User: An arginine ends the chain of this target, a putative house-cleaning NTP pyrophosphatase (Maf/HAM1 superfamily) from Glaciimonas, and sits in the site of an antibody Fv.

Target: MNDTQNLPPLPDRLSVDPRSPYHNAAIFEHHVGIKLNDKERFDVEEYCISEGWIKVAAGKALDRNGNPLMTKVKGTVEAFYR

Starting Fv: VH: EVQLVQSGAEVKKPGASVKVSCKASGYTFTVGAIYWVRQAPGQGLEWIGEIVARNGNTNFNEKFKSRATLTVDTSTSTAYLELSSLRSEDTAVYYCARGQFFNYWGQGTLVTVSS VL: DIQMTQSPSSLSASVGDRVTITCKASQNVGLLLAWFQQKPGKAPKGLIYSASALLSGVPSRFSGSGSGTDFTLTISSLQPEDFATYYCQQNYTISVTFGQGTKVEIK

Folding the sequences together gives this model.
Amino acid sequence: MNDTQNLPPLPDRLSVDPRSPYHNAAIFEHHVGIKLNDKERFDVEEYCISEGWIKVAAGKALDRNGNPLMTKVKGTVEAFYR
Amino acid sequence: EVQLVQSGAEVKKPGASVKVSCKASGYTFTVGAIYWVRQAPGQGLEWIGEIVARNGNTNFNEKFKSRATLTVDTSTSTAYLELSSLRSEDTAVYYCARGQFFNYWGQGTLVTVSS
Amino acid sequence: DIQMTQSPSSLSASVGDRVTITCKASQNVGLLLAWFQQKPGKAPKGLIYSASALLSGVPSRFSGSGSGTDFTLTISSLQPEDFATYYCQQNYTISVTFGQGTKVEIK
């Protein structure tokens, strides 16, 4: 049976930003789900389970260079393959 | 190799329903979602919705929510889109896709709605 | 829903030209922006995810930049096989949306 490659273990910390040391492109061949306090979120750019936060864009706010202002939202984080 | 193979072209009259299939292979079907996207002739891409293969949970574009039904059959690794109450503006190529960033796409299914 | 507006709607360029396509989101989508290429009669093909990450097998002449609301796809030296329509896509919300597309014609 050759229909499955090994699913990489989901790390404690993961970022969608390819410039981050926490980026892992192999994981994004699949579909990662994130819950914060048991509620699924779809706007997550980075998470850290052990520190208990997700990182999301801060509404419509941008810095002077047009980059999004990012904020950490604290809580119990769960990551899973959907 | 991941493959998504869709059912053949369909011709329908207004008011009818159509059911398009998307058979997946080359990966564990119960991991992740199948997305559905359509493209009317000469037009852009329009997301219809998604279904998580493991549990059948769905999310829809509000435009289609009342007329679209998404299902999966895990025993055959096949996803289905059913669109009811068809109108001429539903004439489009219908695609299935998968992966976090729509990494893999089916070949498309032309559905023509004509009176 | 988040509207994605591409510019230009179409363009013509010569082989070897630098081509730039822009995509503007109606609200902040962070880095959750992808680019797709579609040739006539074919399904779309992914080029870039997370605003700037190239998918496997995509030539290095393609690059993406931007964050928040303003994004750019660049083809550094246009090749004959790059004739296609290009779409941006946000998946920041549950309700995924695509730009209207940019048709690139090669003279």

How does the Fv sit?

Expert: Every structure and outcome here is computed, and none comes from an assay. Numbering runs sequentially along each chain; Fv residues are marked VH or VL, and unmarked ones are the target's. VH meets that final Arg82 and the stretch from Phe28 to Val32, while VL spreads across Val16, His23, Glu45 and nearby loops.

User: Can I order VH Val52Ile/Asn103His without worrying about losing binding?

Expert: Yes, predicted binding improves, and this design becomes the parent. In CDR-H3, VH Asn103 only grazes Phe28 and Glu29, whereas histidine hydrogen-bonds to the Phe28 backbone and rests against Glu29. In CDR-H2, isoleucine touches Arg82 as valine does. The histidine is the likelier contributor, though it isn't tested alone.

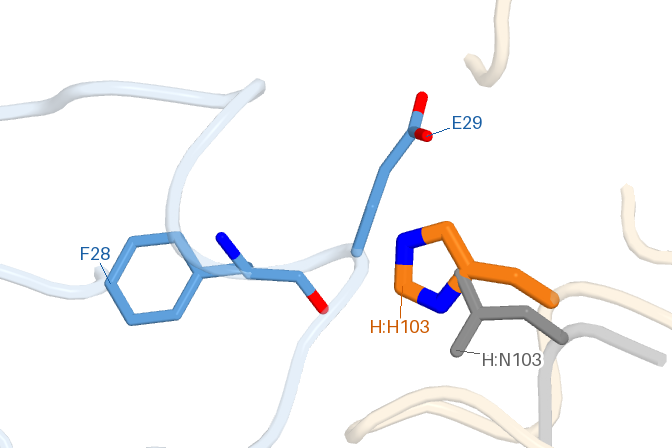
VH Asn103His beside Phe28 and Glu29, with the old side chain gray, the new one orange and target residues blue. Each close-up shows one of several predicted models, with close polar atoms joined by dashes; the discussion ignores those that don't recur across predictions.

User: Rank VL Leu32Pro/Ser50Arg/Tyr92Asp against the parent.

Expert: The parent is predicted to bind far more strongly, and the variant has no reliable pose. In the parent, VL Leu32 contacts Val16 and Asp43, VL Ser50 bonds to the Val16 backbone, and VL Tyr92 lies against Asp43. Proline might distort CDR-L1, arginine might crowd, and aspartate might repel Asp43, but these can't be separated.

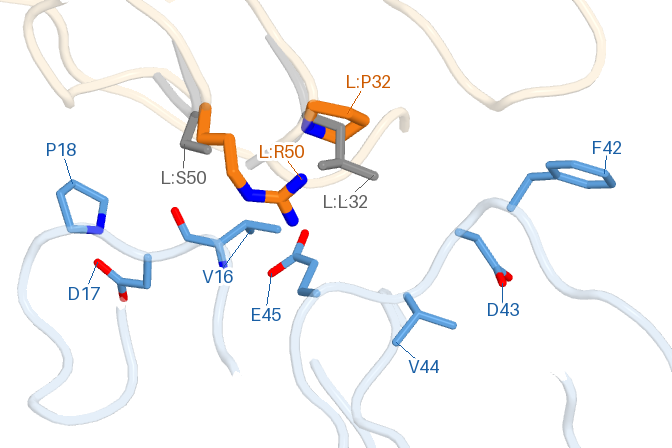
VL Ser50Arg and Leu32Pro laid onto the parent's pose, near Val16, Asp17, Asp43 and Glu45.

User: Tighter or looser after VH Ile52Gln?

Expert: Neither, by prediction, so the parent stays. Glutamine keeps the contact with Arg82, and VH Arg54 picks up Phe80. This position apparently accepts polar and aliphatic side chains alike.

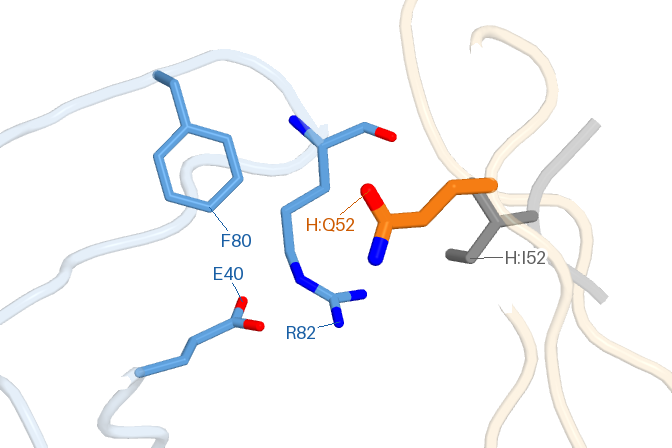
VH Ile52Gln with Glu40, Phe80 and Arg82.

User: Tell me if VL Gly30Leu compromises binding.

Expert: No, modelled binding is intact, though no better, so the parent stands. The CDR-L1 glycine scarcely reaches Glu45 and Ala57; leucine meets both, plus Pro68 and Met70. However, VL Leu31 loses its hold on Glu45, and VL Asn28 its bond to the Gly59 backbone, which may cancel the gain.

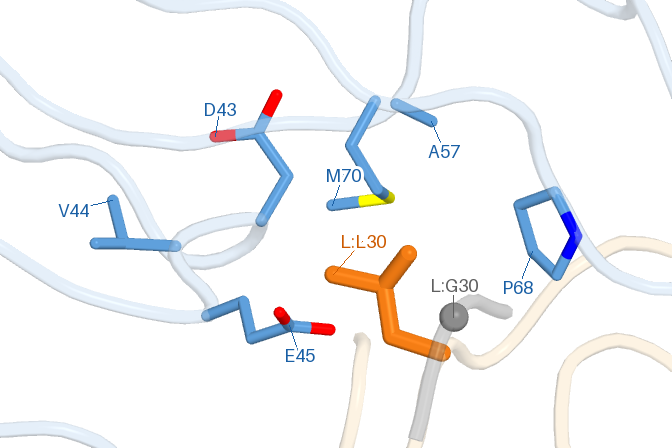
VL Gly30Leu among Glu45, Ala57, Pro68 and Met70.

User: Claim: VL Gly30Arg and the parent bind about equally. True or false?

Expert: False; the variant is predicted to bind far worse and is dropped. No dependable pose emerges, so contacts can't explain it. Nearby Glu45 might seem a natural partner, but arginine may be too long for the space around the glycine.

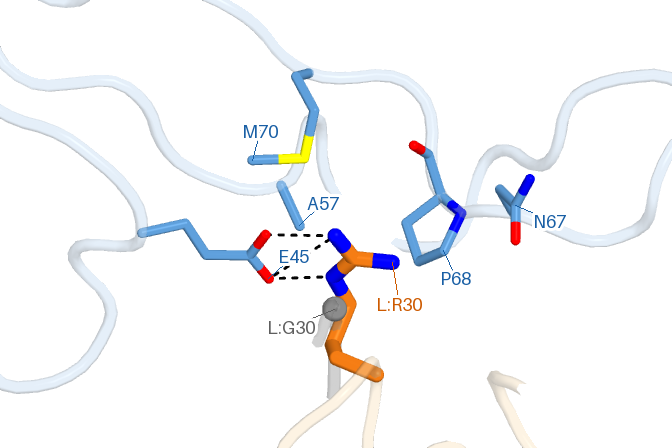
VL Gly30Arg with Glu45, Ala57, Asn67, Pro68 and Met70.

User: Can I order VL Asn91Leu without losing binding?

Expert: Yes, binding is expected to improve, making this the new parent. Both residues only brush Phe42, and the gains lie elsewhere: VH Tyr35 against His31, VH His103 against Phe28, and a hydrogen bond from VL Tyr92 to the Ala57 backbone. Leucine may act indirectly, settling CDR-L3 and neighboring loops.

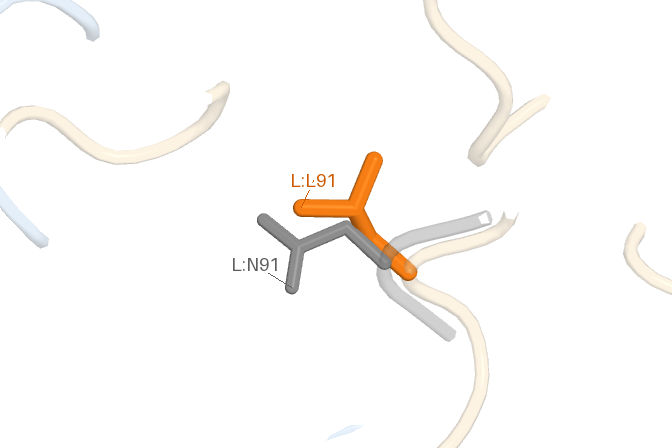
VL Asn91Leu, with no target residue close enough to be drawn.

User: Which binds more strongly, VL Gly30Tyr or the parent?

Expert: The parent, by a wide predicted margin. Unlike glycine, tyrosine fits against Val16, Ala57, Pro68 and Met70 and hydrogen-bonds to Glu45. Yet VH Glu50 loses its salt bridge to Arg82, VH Tyr35 its packing with His31, and VH Phe101 its contact with Phe28. Leucine is tolerated here, so the larger ring perhaps levers the Fv out of position.

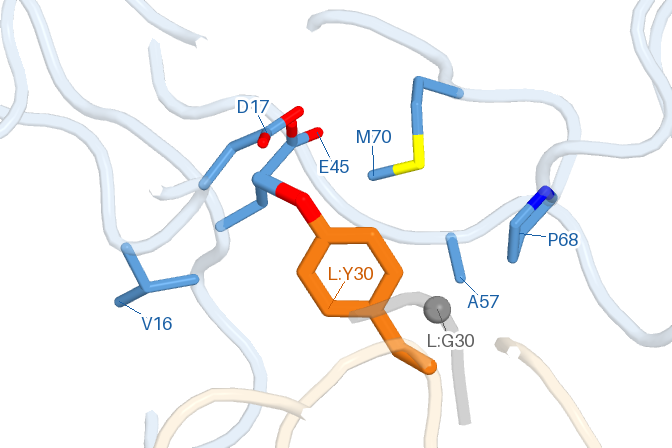
VL Gly30Tyr among Val16, Glu45, Ala57, Pro68 and Met70.

User: Tighter or looser after VL Tyr49Glu?

Expert: Looser in the prediction, so it is set aside. This framework tyrosine lies against His23 and hydrogen-bonds to it. Glutamate does neither and only skims Ala25 and Phe28, while VL Ser67 loses Pro68. The patch probably suits a ring better than a carboxylate.

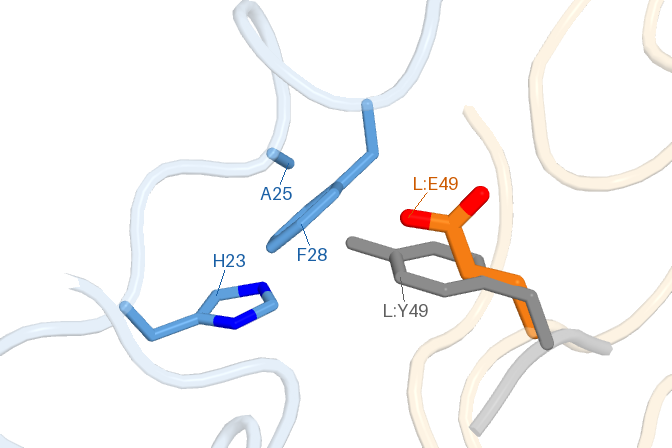
VL Tyr49Glu with His23, Ala25 and Phe28.

User: Does VH Gly26Asn/Glu50Asn/Asn59Ile compromise binding?

Expert: Yes, severely in the model, and the parent remains. None of the new residues keeps a steady target contact. VH Gly26 and VH Asn59 are marginal anyway, but VH Glu50 supplies the salt bridge to Arg82. Removing that charge is the likeliest cause, though not isolated. VH Arg98 also loses its bond to the Glu29 backbone.

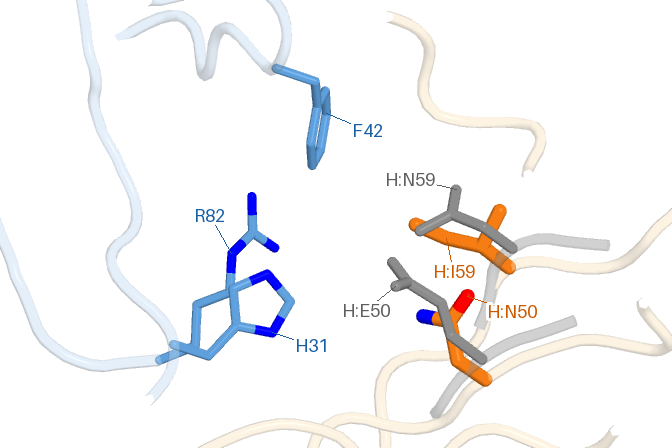
VH Glu50Asn and Asn59Ile with His31, Phe42 and Arg82.

User: Claim: VH Gln100Met with VL Val29Arg binds about as well as the parent.

Expert: False; computed binding is far worse, so neither is kept. VH Gln100 hydrogen-bonds to the backbones of Phe28, His30 and Val32. Methionine still lies against Phe28 and His31 but retains only the Phe28 bond, plausibly because it lacks the side-chain amide. VL position 29 hardly reaches Glu45 either way, though arginine could disturb its own loop.

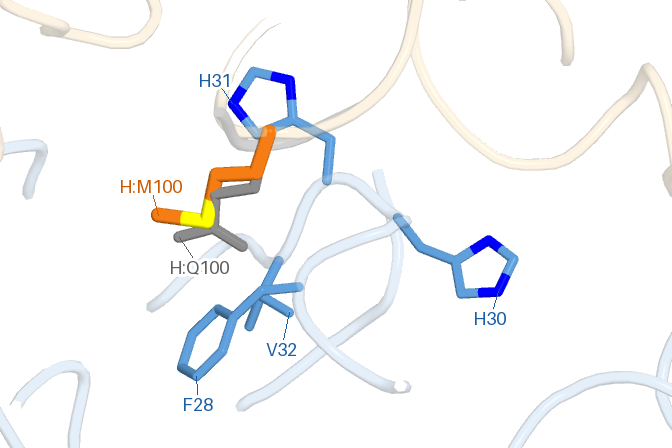
VH Gln100Met with Phe28, His30, His31 and Val32.

User: Is VH Gly26Gln/Tyr35Gln with VL Leu31Asn safe to order?

Expert: Yes, predicted binding holds steady, leaving the parent in place. VH Gln26 has no lasting contact, and VH Gln35 gives up tyrosine's hydrogen bond and packing with His31. VL Asn31 keeps the backbone bond to Glu45 and trades leucine's packing against Asp17 and Glu45 for another hydrogen bond to Glu45. Either these changes offset or each matters little.

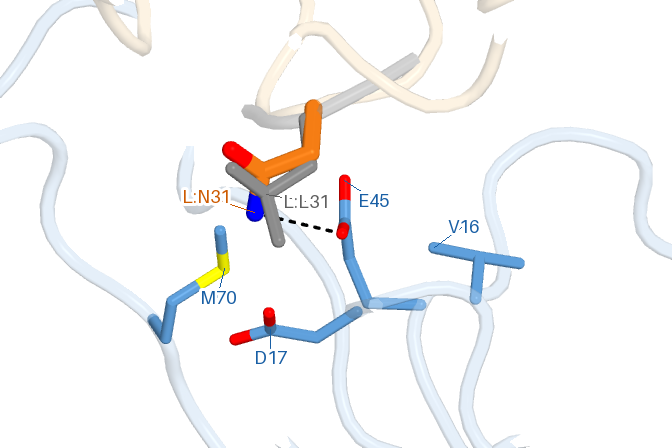
VL Leu31Asn with Val16, Asp17, Glu45 and Met70.

User: Rank VH Tyr35Arg with VL Ala53Phe/Tyr92Lys against the parent.

Expert: The variant appears stronger in the model and becomes the parent. In CDR-L2, VL Ala53 reaches only Pro18, while phenylalanine covers Pro18, His23 and Ala25; VL Tyr49 also gains Phe28. VL Lys92 retains tyrosine's contacts with Asp43 and the Ala57 backbone, and its charge may suit Asp43. VH Arg35 largely lets go of His31. The added aromatic packing is a plausible reason, but no substitution is isolated.

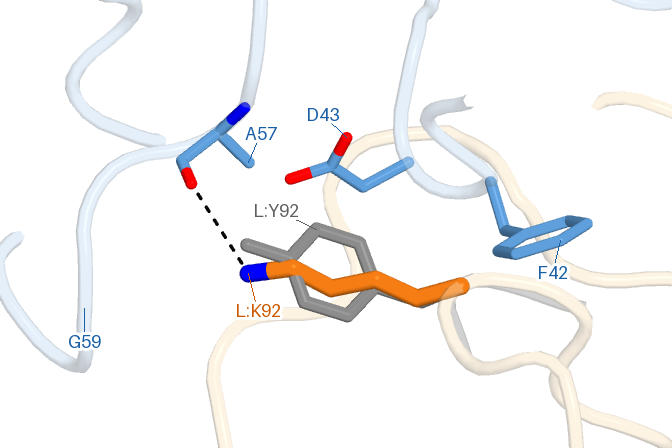
VL Tyr92Lys with Phe42, Asp43, Ala57 and Gly59.

User: Tighter or looser after VL Tyr49Leu/Phe53His?

Expert: Looser, as modelled, so both are dropped. Leucine loses tyrosine's hydrogen bond and its packing with His23 and Phe28. Histidine keeps Pro18 and Ala25 but also leaves His23. Together with the glutamate design, this suggests that covering His23 matters.

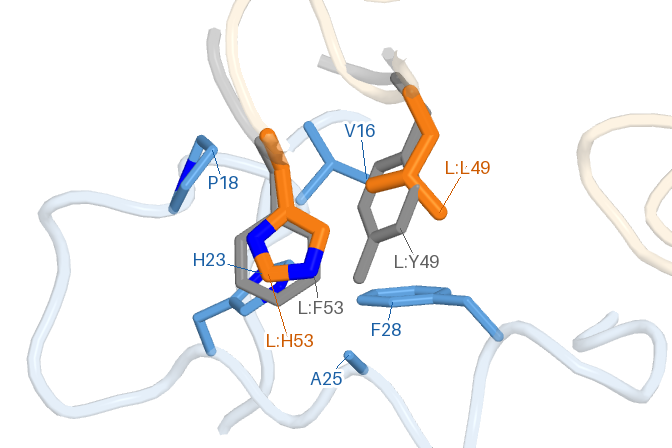
VL Tyr49Leu and Phe53His with Pro18, His23, Ala25 and Phe28.

User: Tell me if VL Ile94Leu compromises binding.

Expert: No, predicted binding is unchanged, and the parent stays. Both isomers give Phe42 a hydrophobic partner in CDR-L3, and their branching seems unimportant.

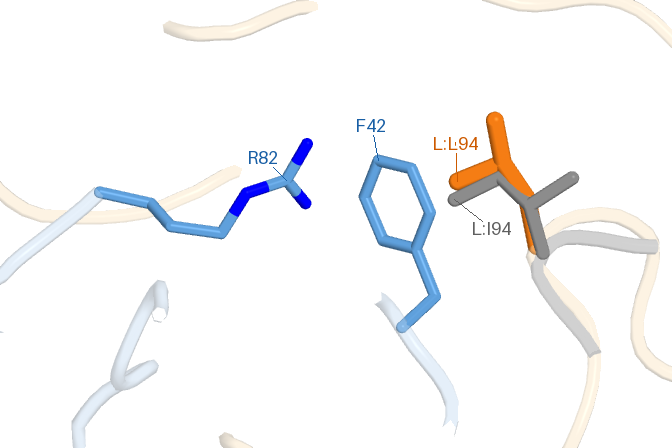
VL Ile94Leu with Phe42 and Arg82.

User: Claim: VH Arg54Trp and the parent bind about equally.

Expert: True by prediction, so the arginine is retained. Tryptophan keeps the hydrogen bond to the Arg82 backbone and swaps packing against Arg82 for Met1 and Asn2, while VH Tyr104 loses packing with Glu29. A positive charge seems unnecessary here.

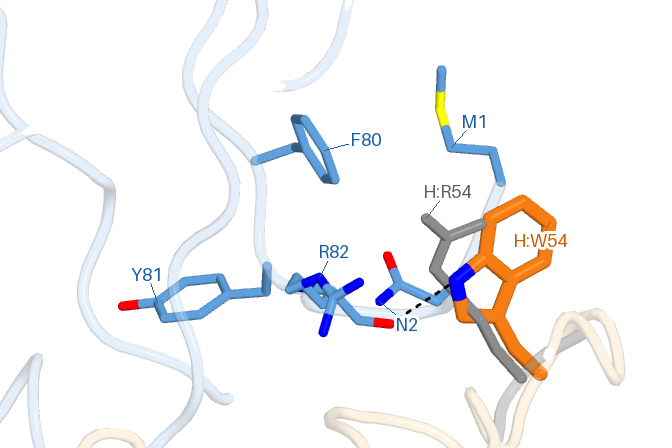
VH Arg54Trp with Met1, Asn2, Phe80, Tyr81 and Arg82.

User: Which design comes out best overall?

Expert: The one carrying VH Tyr35Arg/Val52Ile/Asn103His and VL Ala53Phe/Asn91Leu/Tyr92Lys. It has a confidently modelled interface and is predicted to bind far better than the start.

Final Fv: VH: EVQLVQSGAEVKKPGASVKVSCKASGYTFTVGAIRWVRQAPGQGLEWIGEIIARNGNTNFNEKFKSRATLTVDTSTSTAYLELSSLRSEDTAVYYCARGQFFHYWGQGTLVTVSS VL: DIQMTQSPSSLSASVGDRVTITCKASQNVGLLLAWFQQKPGKAPKGLIYSASFLLSGVPSRFSGSGSGTDFTLTISSLQPEDFATYYCQQLKTISVTFGQGTKVEIK

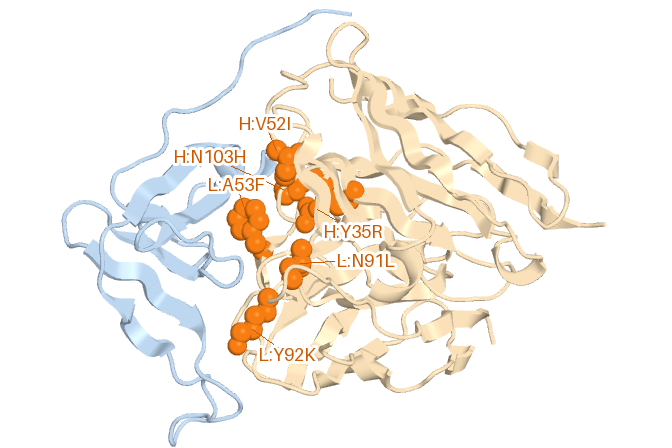
The whole final complex, target pale blue and Fv pale orange, with side chains that differ from the start as orange spheres.

User: What does this target want from a binder?

Expert: The predictions favor an acid at VH 50 for Arg82, glutamine at VH 100 for the backbone from Phe28 to Val32, and histidine at VH 103 beside Phe28 and Glu29. In VL, they favor tyrosine at 49 and phenylalanine at 53 around His23, leucine at 91, and an aliphatic residue at 94 for Phe42, with lysine acceptable at 92. Many of these preferences rest on combined substitutions. VH 35, 52 and 54 look permissive.

They argue against arginine or tyrosine at VL 30, glutamate at VL 49, the VL Leu32Pro/Ser50Arg/Tyr92Asp combination, and adding local contacts at the cost of the VH salt bridge to Arg82.